Client: The site on this H-NS histone family protein from Pseudomonadota is largely loops and short strands, rich in lysine, arginine and small polar residues. How does a helical minibinder grip a surface with so little exposed hydrocarbon?

The target sequence: MNLTQLLDEISKLDNATFVELTNQLSAQRQKRAQEIQAAAEQQIAVLTGGEAKAKGKRRPAAAKYVHPQSGQTWTGQGRQPKWFSEYLEKGGNEEDLKIK

The starting binder: SEEANEELKEEYMENFQDMAEQIIEKVENGEASEEFLDGMLDDFENNMLTALVQFESEEVKELIISLLDQLESVLEGVDEENAEFVKELKEIAQ

Structure prediction before any mutation:
């Protein structure tokens, strides 16, 4: 199935099914972002000889937000990233950006 | 698409610059708390790893290394643990 065929099928969905589809697509984006991060962490462990993080009291990052299209993440520290602010200004919901 | 990927790359690069500027400002002003630094450096690491894997771009690498050089410089003598962490990130980015 190509993208054109897929979009045609999506256009035929009732509203409730469409909303559920968008929810599942959001979850899939988060999953893929997490898989990319995990692969990068594993690649780093190989490059550093198995040492993933500094030995100090640092903990692995627990990002609170992810941009569903760009994959950018934010722990909530510091100023809101432009991608976060712009998403909200365009009428997007903060809930869409939260990692669940 | 190639245009969307280039736009995405530029967004990452702008965000790296913004993160570095915030860290440098707070550290130089003596206002950087441990919580702030941990969060900001975790943000830098996570987005750096994603960008390096996703773009495989010399331009992105050069920017990241340049910013990490600056971060290491301002953290040395102020927060040795985080300065060492930044040094490790530079090794990964190279």

Consultant: Charge pairing, hydrogen bonds and close fit are all options, though polar groups must give up water to interact. Every structure and outcome here is a model's prediction, not a laboratory measurement. Each round is compared with the reference, the best design so far.

Client: The binder's E35, in helix 2, hydrogen-bonds to target Q77 and rests against it. Any binding benefit from E35→K?

Consultant: No predicted benefit, no harm. Lysine still leans on Q77 without the hydrogen bond, so that bond seems dispensable. E35 stays.

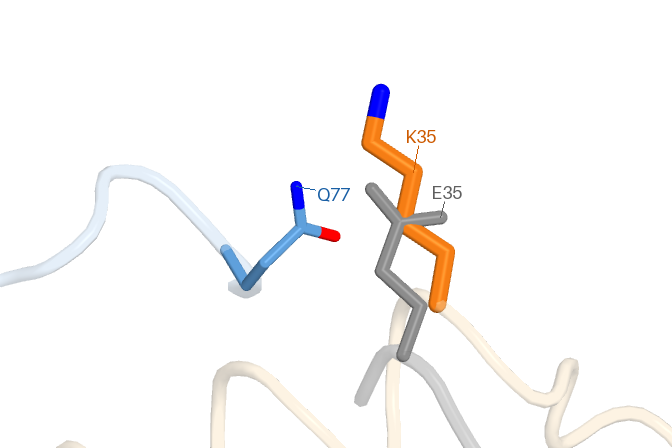
E35→K beside target Q77, with the old side chain gray, the new one orange and target residues blue. Dashes in these pictures mark polar contacts in a single prediction; some don't hold up in repeat predictions, and the text doesn't count them.

Client: In helix 1, the binder's L8 lies against target S70. Is the L8→F variant the better binder here?

Consultant: Yes, predicted better, and it becomes the reference. The ring reaches target Q69 as well as S70, perhaps covering more of that loop.

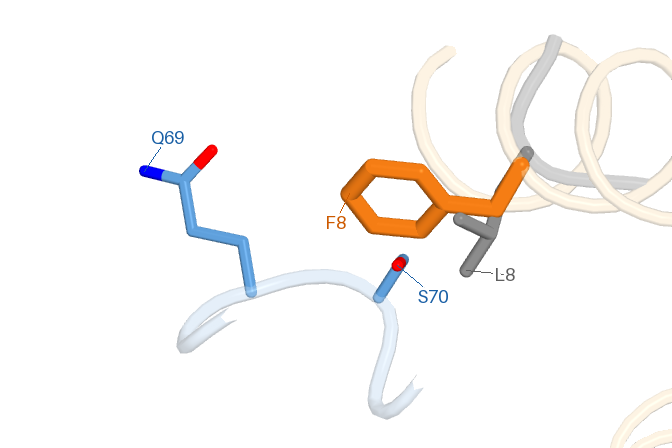
L8→F near target Q69 and S70, with the old binder laid onto the new pose.

Client: The binder's E11, also in helix 1, sits near the like charge of target E86. Is it correct to say that E11→S outperforms the reference?

Consultant: Correct; it is predicted to do so by a wide margin, and we keep it. Serine hydrogen-bonds to target Q72, and the binder's E14 now meets target K82. Replacing a repulsion with a small polar partner probably explains the gain.

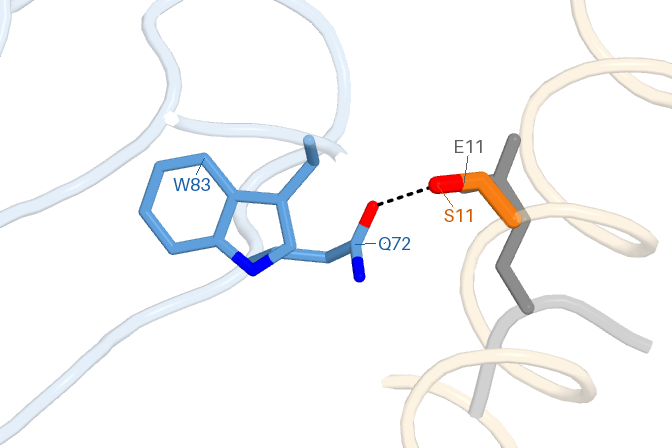
E11→S with target Q72 and W83.

Client: That E14 lies along target K82 and forms a salt bridge with it. How does E14→D stack up?

Consultant: Roughly level in predicted binding, so the reference stands. The shorter aspartate makes no lasting target contact, which suggests the bridge contributes little.

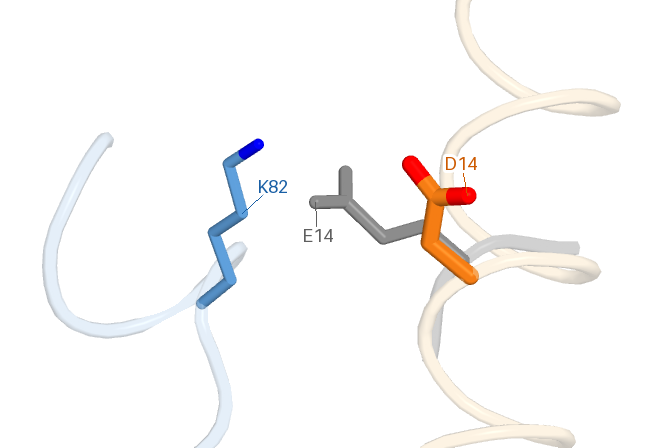
E14→D near target K82.

Client: The binder's F36, in helix 2, sits against target G78. Any benefit from F36→H?

Consultant: None. It's a large predicted liability, and F36 stays. Histidine only grazes target Q77, and the pose shifts. The binder's Y12, E45 and N46 gain contacts with target G71, P60 and A61 respectively, but its E35 loses Q77 and its G39 loses a backbone hydrogen bond to T75. Glycine leaves the backbone exposed, and a broad nonpolar ring probably covers it better than a smaller, polar one.

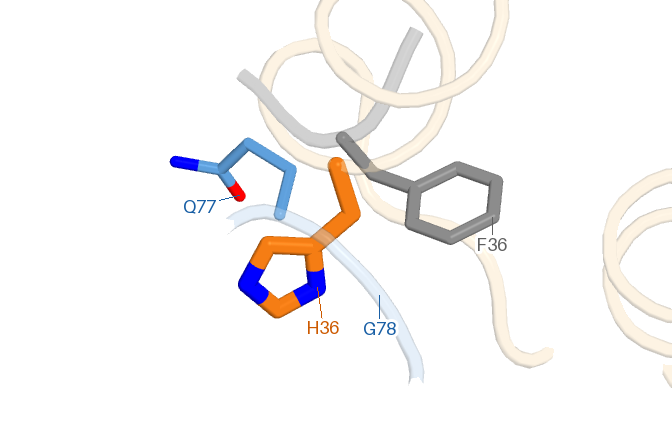
F36→H with target Q77 and G78.

Client: Back to the binder's E14 and its bridge to target K82. Is E14→M predicted to bind better?

Consultant: No, predicted comparable, so E14 remains. Methionine lies along the lysine without pairing charges. As with aspartate, losing the bridge appears to cost little.

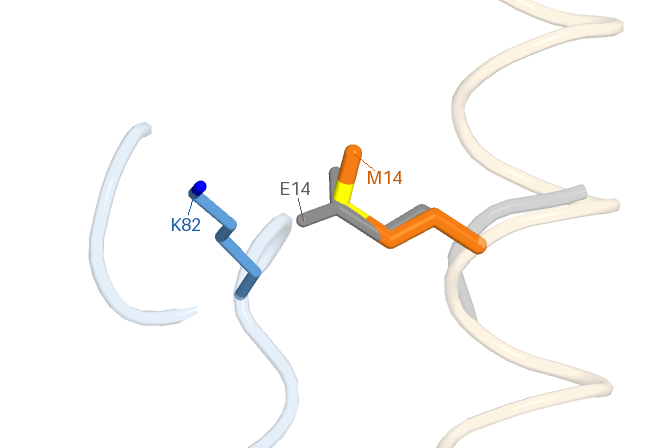
E14→M beside target K82.

Client: The binder's L89, in helix 4, has no consistent target contact. Would L89→V outperform the reference?

Consultant: No; predicted performance is on par, and leucine stays. Valine brushes target A54, and the binder's Q54 gains a hydrogen bond to the target's S70 backbone. Neither seems to add much.

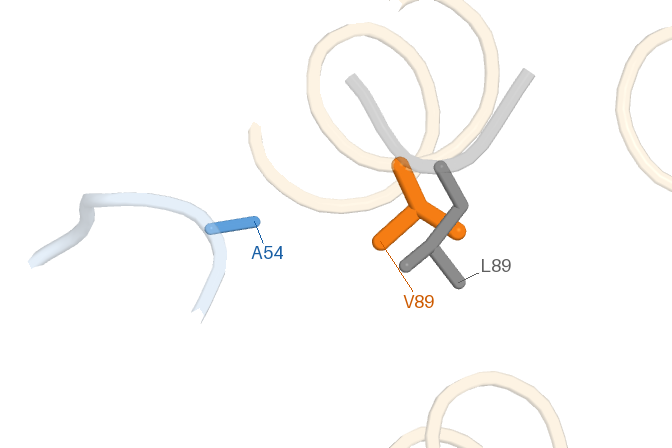
L89→V near target A54.

Client: In helix 2, the binder's N47 hydrogen-bonds to the backbone of target T73. How does N47→Q compare?

Consultant: Far behind in the prediction, so we keep N47. Glutamine bonds to the same backbone, so the contacts don't explain the drop. Possibly the extra methylene fits poorly this close to the strand.

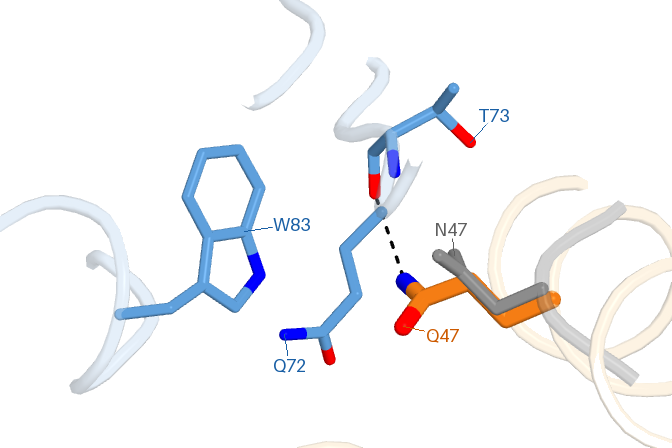
N47→Q with target Q72, T73 and W83.

Client: Next door, the binder's N46 just skims target Q37 and T73. Any benefit from N46→H?

Consultant: Neither benefit nor harm is predicted, and N46 stays. Histidine hydrogen-bonds to both and rests on T73. Those bonds may only repay the cost of displacing water.

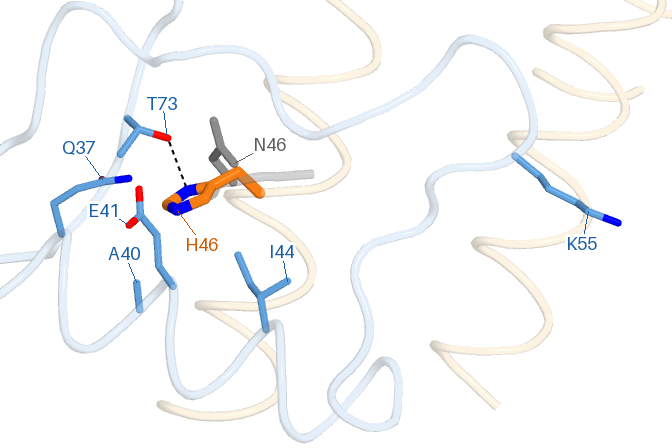
N46→H among target Q37, A40, I44 and T73.

Client: The binder's D43, in helix 2, nestles against target W74 and T75, hydrogen-bonding to both the backbone and side chain of T75. Is D43→Y the better binder?

Consultant: No, predicted far worse, and D43 is retained. The model cannot place this variant reliably, so there are no new contacts to trust. A bulky ring probably cannot fit where a compact carboxylate accepts those bonds.

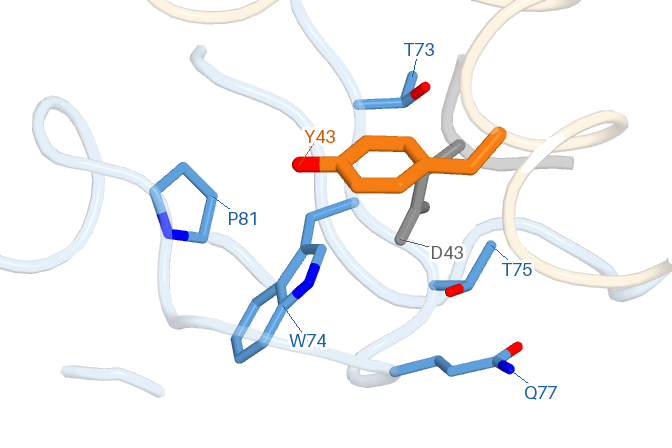
D43→Y with target W74, T75 and Q77.

Client: In helix 4, the binder's E88 makes glancing contact with target K53. Is it correct that E88→D outperforms the reference?

Consultant: Incorrect; they are predicted to be on par, so E88 stays. Aspartate keeps no regular target contact, and there was probably little to lose.

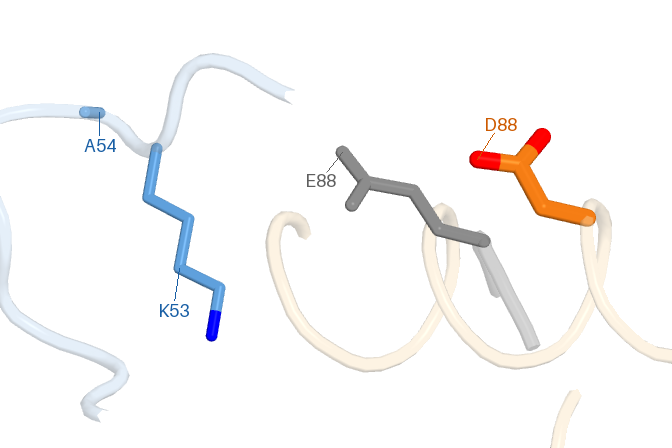
E88→D near target K53 and A54.

Client: The binder's Q54, in helix 2, lightly touches target I36 and S70. How does Q54→S stack up?

Consultant: Roughly level by prediction, leaving the reference unchanged. Serine loses those faint contacts, so this position looks peripheral.

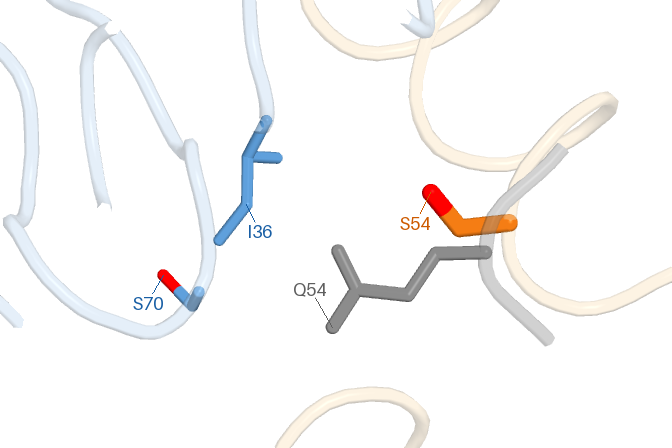
Q54→S near target I36 and S70.

Client: The binder's D42, in helix 2, forms a salt bridge with target R58, rests against P60 and A61, and hydrogen-bonds to the A61 backbone. Any benefit from D42→S?

Consultant: Yes, a predicted benefit, and this becomes the reference. Serine hydrogen-bonds to R58 and keeps both interactions with A61, while the binder's N82 loses its bond to R58. The contacts alone don't explain the gain. A small neutral hydroxyl may be cheaper to bury against this loop than a carboxylate.

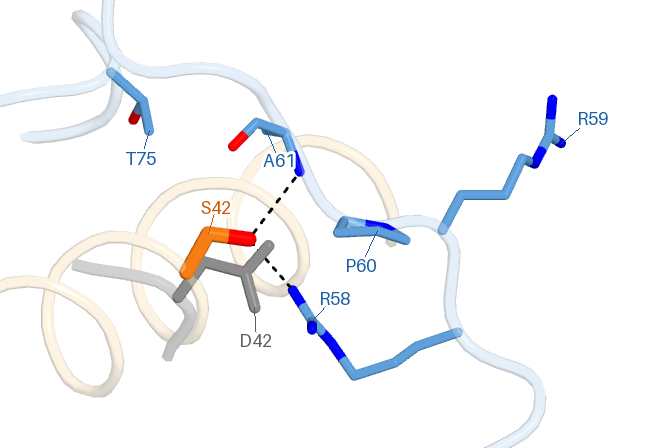
D42→S with target R58, P60 and A61.

Client: One turn away, the binder's D38 bonds through its backbone to target R58 and lies against R59. Is D38→Y predicted to be better?

Consultant: No, predicted comparable, so D38 stays. The pose shifts, with tyrosine hydrogen-bonding to the backbone of target R59 and A61 and resting on P60 and A61. The binder's S42 gains P60 but loses its R58 bond, and its E81 loses target K57. Gains and losses plausibly cancel.

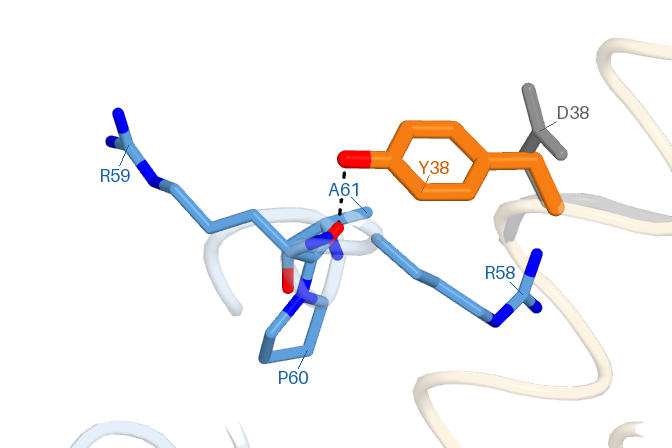
D38→Y along target R58 to A61, with the old binder laid onto the new pose.

Client: The binder's F8 covers target Q69 and S70. Does F8→N outperform the reference?

Consultant: No; predicted performance is on par, and F8 stays. Asparagine touches only S70, while the binder's Q54 gains a bond to that residue's backbone. This tempers the earlier explanation: phenylalanine beat leucine, but in the present background neither a ring nor the Q69 contact seems required.

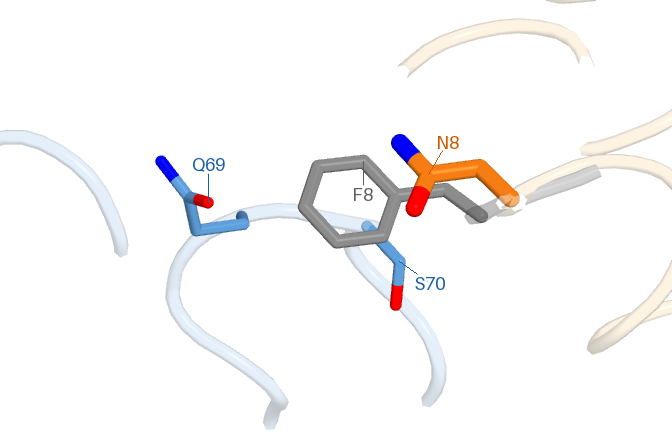
F8→N with target Q69 and S70.

Client: In helix 1, the binder's Q22 lies against target R79 and hydrogen-bonds to its backbone. How does Q22→E stack up?

Consultant: Roughly level in predicted binding, so Q22 stays. Glutamate keeps those contacts, touches target G78 and forms a salt bridge with R79, but the binder's D18 loses its own bridge to that arginine. One partner seems simply to replace another.

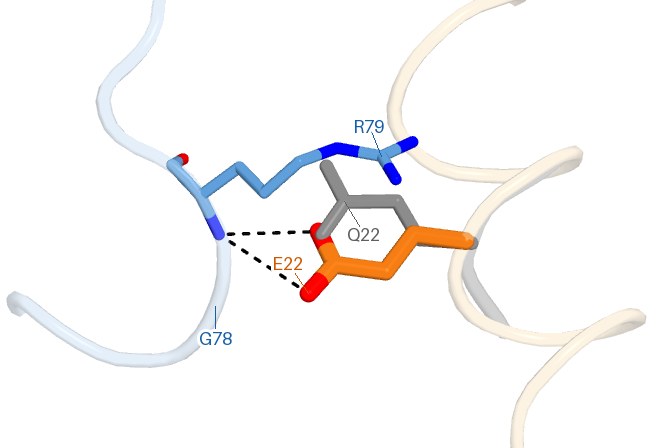
Q22→E with target G78 and R79.

Client: Which design comes out best overall?

Consultant: The one carrying L8→F + E11→S + D42→S. It is predicted to bind far better than the start, with a confidently modelled interface.

Its sequence: SEEANEEFKESYMENFQDMAEQIIEKVENGEASEEFLDGMLSDFENNMLTALVQFESEEVKELIISLLDQLESVLEGVDEENAEFVKELKEIAQ

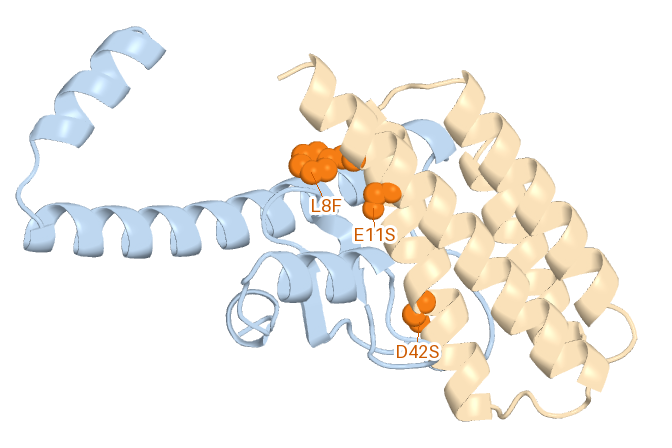
The final complex, with the target pale blue, the binder pale orange and the side chains that differ from the start as orange spheres.

Client: So what does this target want from a binder?

Consultant: The predictions favor a close fit between binder helix 2 and the target's T73 to G78 stretch. That means a nonpolar ring at binder position 36 over G78, a compact aspartate at 43 for T75, and asparagine at 47 for the T73 backbone. Only one substitute is tested at each, but each is heavily penalized.

They also favor serine over an acid at binder position 11, near target Q72 and E86, and at 42, beside target R58 and A61. Position 8 does well with phenylalanine or asparagine. The binder's Y12 holds the target's S70 and Q72 backbone, and its L49 and F85 supply nonpolar contact with target I44 and A54, though none of these is varied. Binder positions 14, 22, 35, 38, 46, 54, 88 and 89 tolerate the changes tried without predicted gain.

Avoid an acid facing target E86, longer or bulkier side chains at binder positions 43 and 47, and histidine at 36. Nor should you assume that a basic surface rewards every acid: in these predictions, an extra hydrogen bond or a rearranged salt bridge often buys nothing.